Designing a minibinder against an Actinomycetota phosphoesterase

The target is a phosphoesterase from Actinomycetota: MRVVVLSDTHLPGHRELGVDVQARVEAADVVLHAGDITSPVVLERLAATVEAHAVLGNNDVELAGVLPERLELVLGGVRVAIVHDSGPTAGRERRLRRWFPEADLVVFGHSHMPFSGPGVGGQRLLNPGSPTQRRRSPSHTLAELDVEGGAVLDVRFVDLGP

The starting minibinder is: MKEVYENSLIFRLSDEEIKSFKADVKKGLKASSDEELEKAVEKAFSKVLEKLKRYGKRGEKLLELLKKNRENVEIARYGKLVVVTVKLKRR

Computed backbone of the complex, before any changes:
Amino acid sequence: MRVVVLSDTHLPGHRELGVDVQARVEAADVVLHAGDITSPVVLERLAATVEAHAVLGNNDVELAGVLPERLELVLGGVRVAIVHDSGPTAGRERRLRRWFPEADLVVFGHSHMPFSGPGVGGQRLLNPGSPTQRRRSPSHTLAELDVEGGAVLDVRFVDLGP
Amino acid sequence: MKEVYENSLIFRLSDEEIKSFKADVKKGLKASSDEELEKAVEKAFSKVLEKLKRYGKRGEKLLELLKKNRENVEIARYGKLVVVTVKLKRR
């Protein structure tokens, strides 16, 4: 199963994701969005293309009461949790294990900084960065996952440029 | 103890499909037995079921999740989006 992971797209109104991002979404089995979307039109386009799951970010005012703040699901036998704001970087690993004790993988956003690393007790942590608003990151990014048989087989960051 | 989790399914439906879906949900709320309620909920999700068929085995699992947790299913609409959320109590 191929999963595309997005976060912090921050596209108001009718603004669109870039063609490279859209092409990768079209080639995926599932797309996950870790919040700060911000337009419902962006989410509509994702959901028209592929199976889409999203959580509410702190800037998603139009989607309040529509999207959940936290989401847990199973992809390719992998237990995945999604939340926009993981809290401070200090103590994040233990916090996310406490919030999502059953999750094998925790996907988050908010900082716009790509991150892939270990959590507590074999948990994996992933921030895809932002494809559109890199802030302090050297590049705009998204992440791709391959999941199968209860395992995350691969995690890749796609560099979309400065 | 059972694991409790949330799930969100996001679909794009036409205005006609949404109107039909709302009518079926309204009919289901008048059901007089658990079996009648289950059938009305299944009919209300017929448009969701058509979308789920493209997901194969995963679509079947998602449909089972919706059926088993129908009292905790929330439906929200924004424009052409329909967001179906299963809210489960975490233990």

All structures and effects on binding described here are computed, so they are plausible estimates rather than measurements.

What does Ile10Ala, in the binder's first strand, do to the starting design? Predicted affinity is lower. Ile10 rests against the target's Leu43, Ala47, His53 and Ala54, whereas the alanine variant cannot be placed reliably on the target. A lone methyl group is probably too small to cover this largely nonpolar patch, and isoleucine stays.

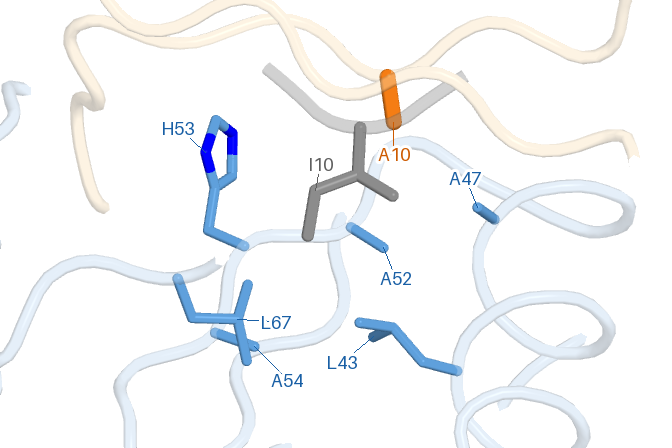
Ile10Ala is overlaid on the earlier pose, with the old side chain gray, the new one orange and target residues, including Leu43, Ala47 and His53, blue. The close-ups each come from a single predicted structure, whose polar contacts are dashed; the description keeps to bonds found in a majority of the models.

How does Ala76Lys fare in the binder's second strand? It is predicted to strengthen binding. Alanine touches the target's Val66, and lysine keeps that contact while adding a hydrogen bond to the backbone of the target's Gly65. The gain plausibly comes from lysine's build: a hydrocarbon stem that can lie against valine, and an amino tip that can reach a backbone oxygen. This variant becomes the best design so far.

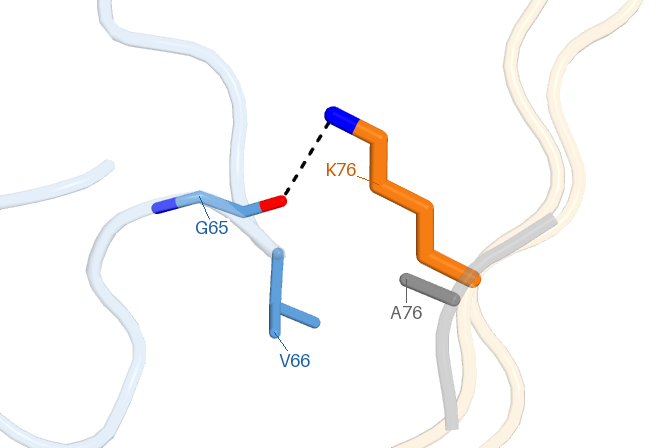
Ala76Lys is shown beside the target's Gly65 and Val66.

With Lys76 in place, what happens when the binder takes Ile10Leu? Predicted affinity is about the same, so Ile10 is retained. Leucine preserves the backbone hydrogen bond with the target's Ala52 and still meets its Leu43, Ala52 and His53. Contacts with the target's Ala47 and Ala54 disappear, as does the one between binder Leu81 and target Pro40. Taken with the alanine result, this suggests that nonpolar bulk matters more here than exact branching.

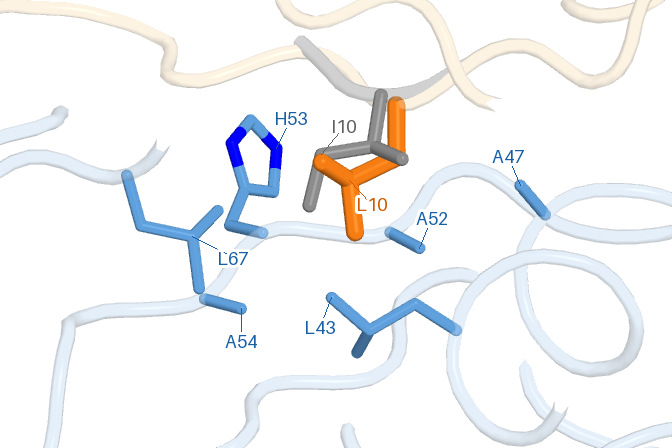
Ile10Leu appears among the target's Leu43, Ala47, Ala52, His53 and Ala54.

What comes of Arg58Lys, in the binder's third helix? The modelled interaction gets weaker, and arginine stays. Arg58 forms a salt bridge with the target's Glu51 and a hydrogen bond to the backbone of its Val74, while the lysine variant has no dependable placement. Positive charge alone seems insufficient, perhaps because arginine's longer reach and forked tip let it serve both partners.

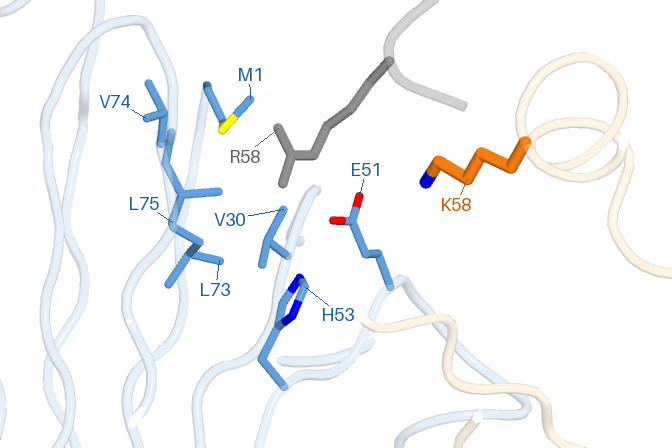
Arg58Lys is superimposed on the earlier pose near the target's Glu51 and Val74.

Does the same exchange in a binder loop, Arg54Lys, make a difference? The calculation has no real preference, and the replacement is not kept. Arg54 only grazes the target's Ala48, and lysine finds no lasting partner, although binder Tyr55 gains contact with target Val50. This arginine apparently has little to lose in the present pose.

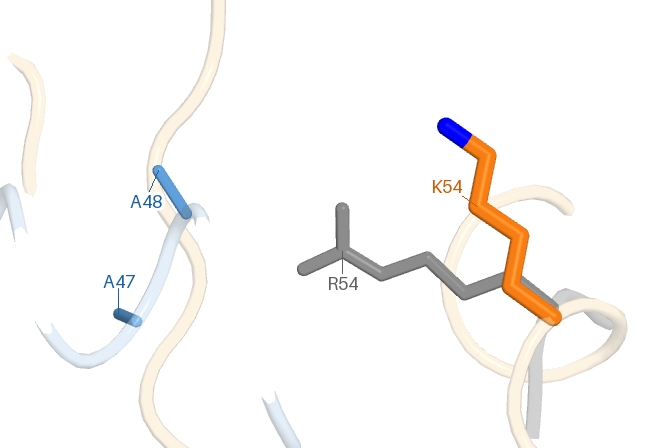
Arg54Lys is drawn with the target's Ala47 and Ala48.

What is the effect of Leu81Met, in the binder's third strand? This variant is predicted to bind more weakly and is set aside. Leucine sits against the target's Pro40, Leu43 and Glu44, and methionine misses Pro40. Elsewhere, binder Ile10 loses target Ala54, while binder Arg12 gains a salt bridge with target Glu44. Flexible methionine may fit less snugly than branched leucine. The lost contacts are not a full explanation, since Ile10Leu sheds them too without a clear cost.

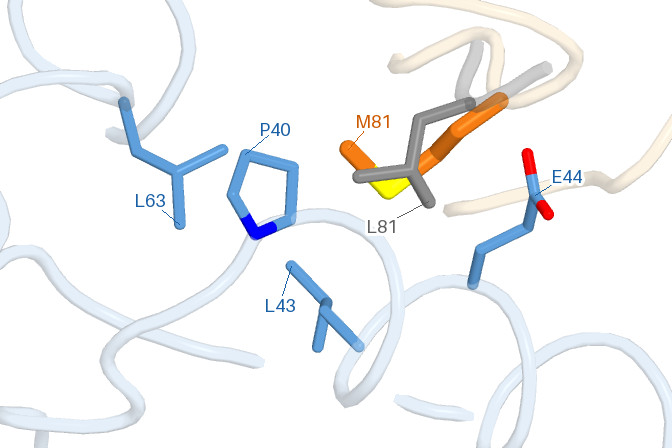
Leu81Met is shown against the target's Pro40, Leu43, Glu44 and Leu63.

What if the binder receives Arg58His and Leu81Arg together? Predicted affinity is far lower, and neither is adopted. No trustworthy pose emerges, so only the old contacts offer clues. Histidine is shorter than arginine and mostly uncharged, a doubtful partner for the target's Glu51, while Arg81 brings a charge to the site beside the target's nonpolar Pro40 and Leu43. Either could hurt, and this variant cannot separate their effects.

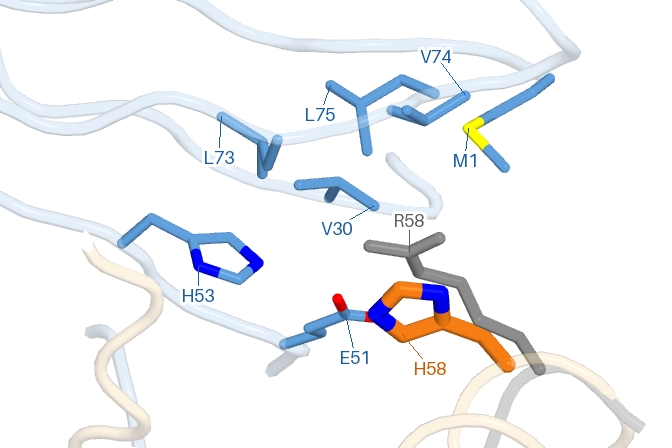
Arg58His is laid over the earlier pose near the target's Glu51, His53 and Val74.

How does the design respond to Arg12Lys, in the loop after the binder's first strand? The modelled interaction is about as strong as before, and Arg12 remains. Arginine lies against the target's Glu44 and Ala48, whereas lysine meets only Glu44. The backbone of binder Ser8 also loses its hydrogen bond to target His53. Either long, positive side chain seems acceptable beside this glutamate.

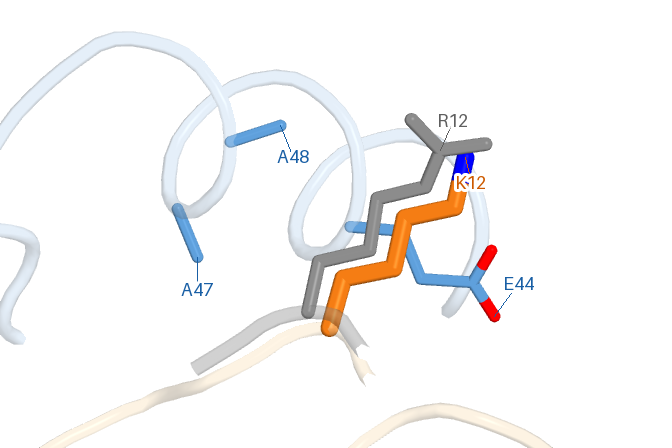
Arg12Lys appears next to the target's Glu44, Ala47 and Ala48.

What about Arg54Ile, which makes a binder loop position nonpolar? Predicted affinity is essentially unchanged, so the best design so far stands. The faint touch on the target's Ala48 gives way to no consistent contact. Elsewhere, binder Ile10 picks up target Leu67, binder Arg90 forms a salt bridge with target Glu102, and binder Ser8 leaves target Pro68. New contacts evidently need not add up to a predicted gain.

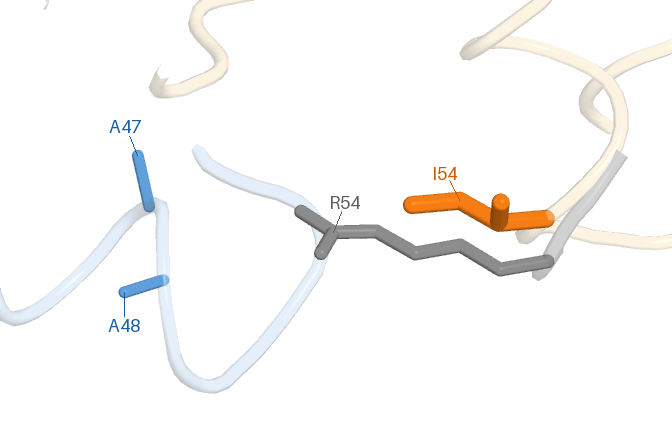
Arg54Ile is pictured with the target's Ala47 and Ala48.

What do Asn7Phe and Leu9Phe do jointly in the binder's first strand? They leave predicted binding much as it is, and neither is carried forward. Asn7 makes a backbone hydrogen bond with the target's Glu72, while Phe7 merely brushes that residue and its neighbors. Phe9 keeps leucine's contact with the target's His53 but loses its Glu51. Backbone pairing with Glu72 also passes from binder Tyr5 to binder Glu6, amid other small changes in packing. The strand seems to readjust without finding a pocket for either ring.

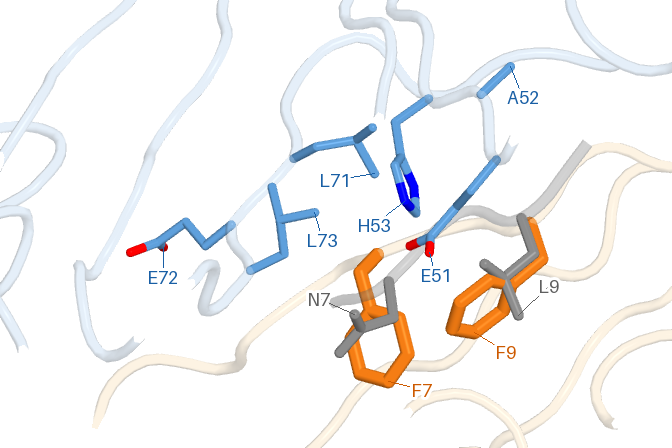
Asn7Phe and Leu9Phe are shown with the target's Glu51, His53, Leu71, Glu72 and Leu73.

And a smaller, polar side chain on that binder strand, Leu9Thr? It is neither favored nor disfavored by the calculation, and Leu9 stays. Threonine also holds on to the target's His53 and lets go of its Glu51, while binder Ser8 loses contact with target Pro68. In this pose, position 9 appears to tolerate quite different side chains.

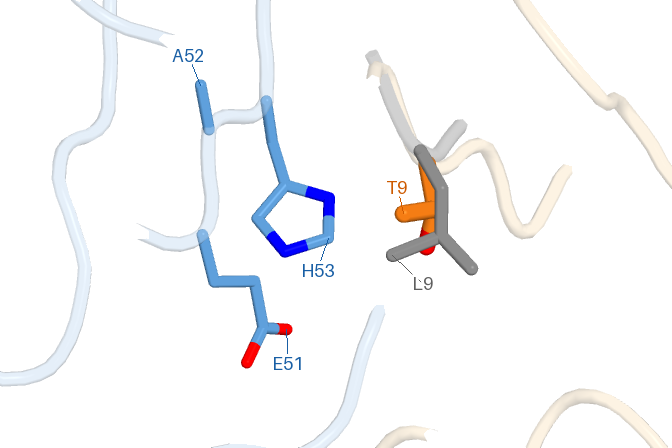
Leu9Thr is drawn beside the target's Glu51, Ala52 and His53.

What follows from Lys80Trp, in the loop before the binder's third strand? It is predicted to weaken binding, so lysine is kept. Lys80 hardly reaches the target's Glu44, whereas tryptophan lies against it, and that added contact does not explain the result. One possibility is that a positive charge near this acidic residue is worth more than a bulky ring.

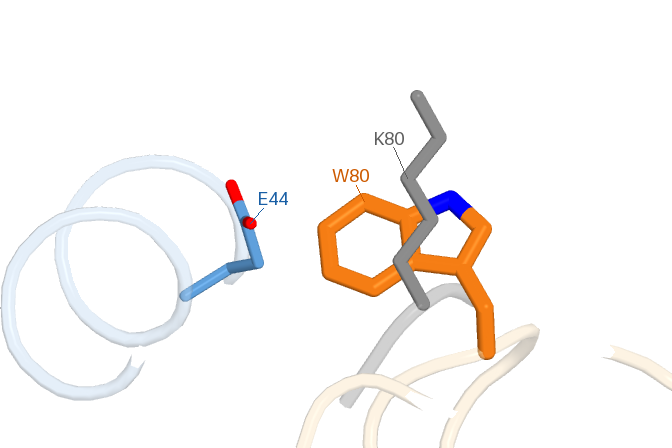
Lys80Trp appears alongside the target's Glu44.

How does an aromatic replacement, Arg58Tyr, suit the binder's third helix? It is disfavored by the calculation and dropped. Arginine's links to the target's Glu51 and the backbone of its Val74 give way to an uncertain pose. Tyrosine can donate a hydrogen bond but has no positive charge. Along with the earlier variants here, this suggests a need for both arginine's charge and its shape.

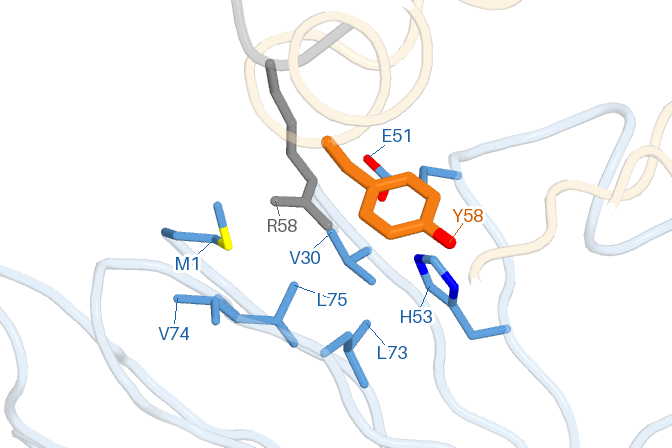
Arg58Tyr is overlaid on the earlier pose beside the target's Glu51, Leu73 and Val74.

What does Leu81Phe bring to the binder's third strand? Predicted affinity is lower, and leucine stays. Where leucine nestles against the target's Pro40, Leu43 and Glu44, phenylalanine leaves the binder without a reliable position. Since methionine is also disfavored, the site probably selects for leucine's size and shape beyond simple hydrophobicity.

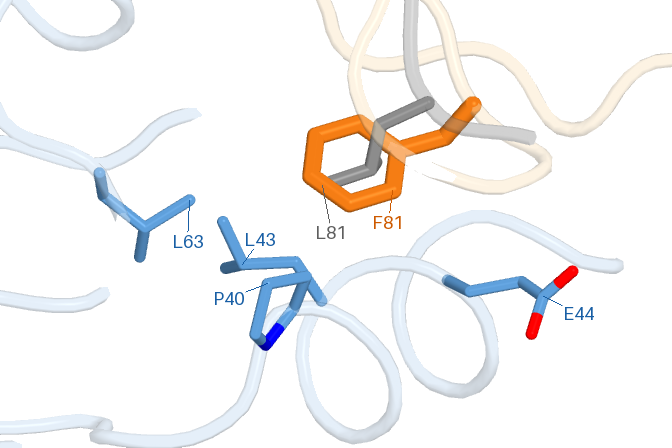
Leu81Phe is pictured among the target's Pro40, Leu43, Glu44 and Leu63.

Does Tyr55Val, in the binder's third helix, change anything? The modelled interaction gets weaker, so Tyr55 is retained. Tyrosine leans on the target's Glu51, and the valine variant cannot be positioned with confidence. Valine may be too short to reach, and its branching close to the backbone tends to suit helices poorly.

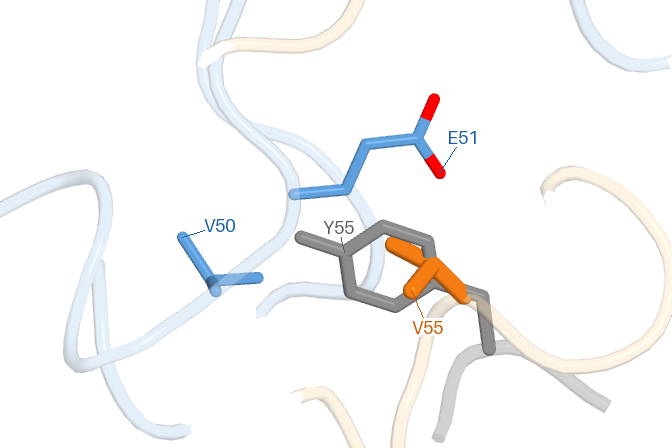
Tyr55Val is shown near the target's Val50 and Glu51.

What happens with Phe11Gly, at the end of the binder's first strand? The variant is predicted to bind far more tightly and becomes the best design so far. Phenylalanine only skims the target's Ala47, and glycine has just glancing contact with its Glu44, Ala47 and Ala48, so local packing does not account for the gain.

The binder as a whole shifts, however. Its Val4 now meets target Leu71, its Tyr5 pairs backbone to backbone with target Arg70, and its Glu6 rests on target Leu73. Binder Ser8 gives up the target's His53, Pro68 and Leu71. Removing the ring, or freeing the backbone, may let the strand settle better along the target's own strand.

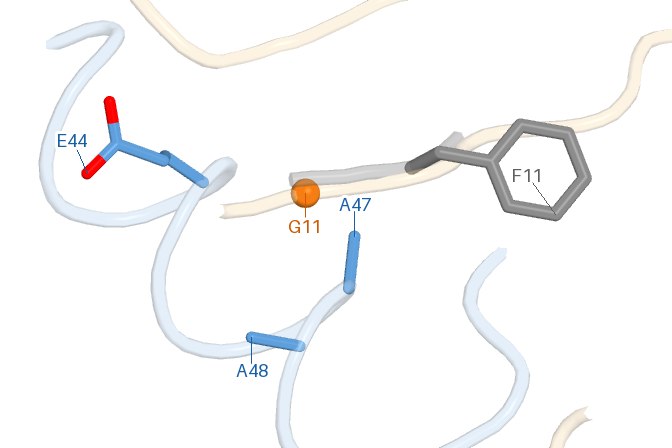
Phe11Gly is drawn with the target's Glu44, Ala47 and Ala48.

With Gly11 in the binder, what is the result of combining Ser8Phe in the first strand and Arg54Gly in the loop? Predicted affinity is higher, and both are kept. Neither serine nor phenylalanine at position 8 holds a lasting contact with the target. In the shifted pose, Arg54 hydrogen-bonds to the backbone of the target's Glu26 and Ala28 and touches its Val50, all of which glycine gives up. Binder Lys76 meanwhile trades its hydrogen bond to target Gly65 for packing against target Val66. These contacts do not explain the gain, and neither replacement can be credited alone.

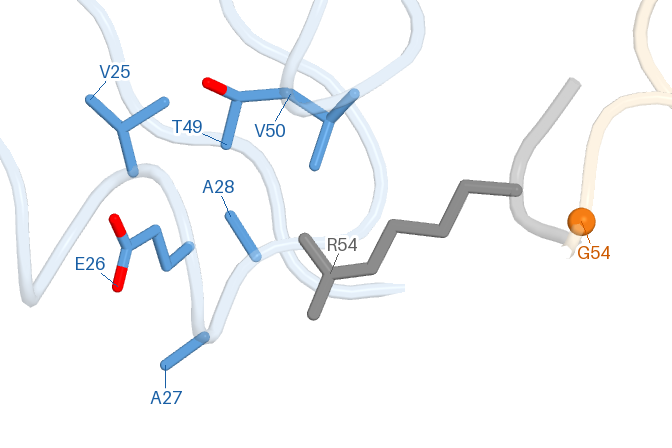
Arg54Gly appears with the target's Glu26, Ala28 and Val50.

The best design overall carries Ser8Phe, Phe11Gly, Arg54Gly and Ala76Lys. Its predicted affinity is far higher than that of the starting design, and its interface is modelled with confidence.

Its sequence is: MKEVYENFLIGRLSDEEIKSFKADVKKGLKASSDEELEKAVEKAFSKVLEKLKGYGKRGEKLLELLKKNRENVEIKRYGKLVVVTVKLKRR

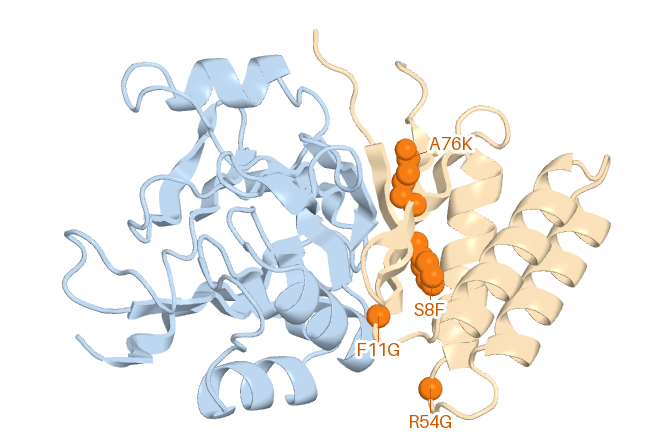
The whole final complex shows the target in pale blue and the binder in pale orange, with orange spheres for side chains that differ from the start.

Against this target, the predictions favor a binder strand that pairs with the target's strand at Arg70 and Glu72. In the final pose, binder Tyr5 supplies those backbone hydrogen bonds, flanked by packing from Val4 and Glu6, while the binder's polar Asn7 bonds to target His53 and the backbone of target Ala54. Glycine is strongly favored over phenylalanine at binder position 11.

They also favor branched nonpolar side chains over the target's hydrophobic surface: binder Leu9 and Leu81 on target Leu43, and binder Val83 on target Val66 and Leu67. Nearby, binder Tyr78 covers target Pro40 and Leu63 and hydrogen-bonds to target Glu62, and lysine is preferred to alanine at binder position 76, beside target Val66. Long, positive side chains accompany the target's glutamates, with binder Lys2 at Glu69, Lys61 at Glu51, and Arg12 and Lys80 at Glu44. Binder Arg58 now bonds to the backbone of target Ala47 and Val50.

In the binder, the predictions argue against lysine or tyrosine at 58, methionine or phenylalanine at 81, tryptophan at 80, alanine at 10, valine at 55, and especially His58 combined with Arg81. These preferences come from before the shift in pose, and Ile10 and Tyr55 are not among the final contacts, so each deserves a fresh check in the new arrangement.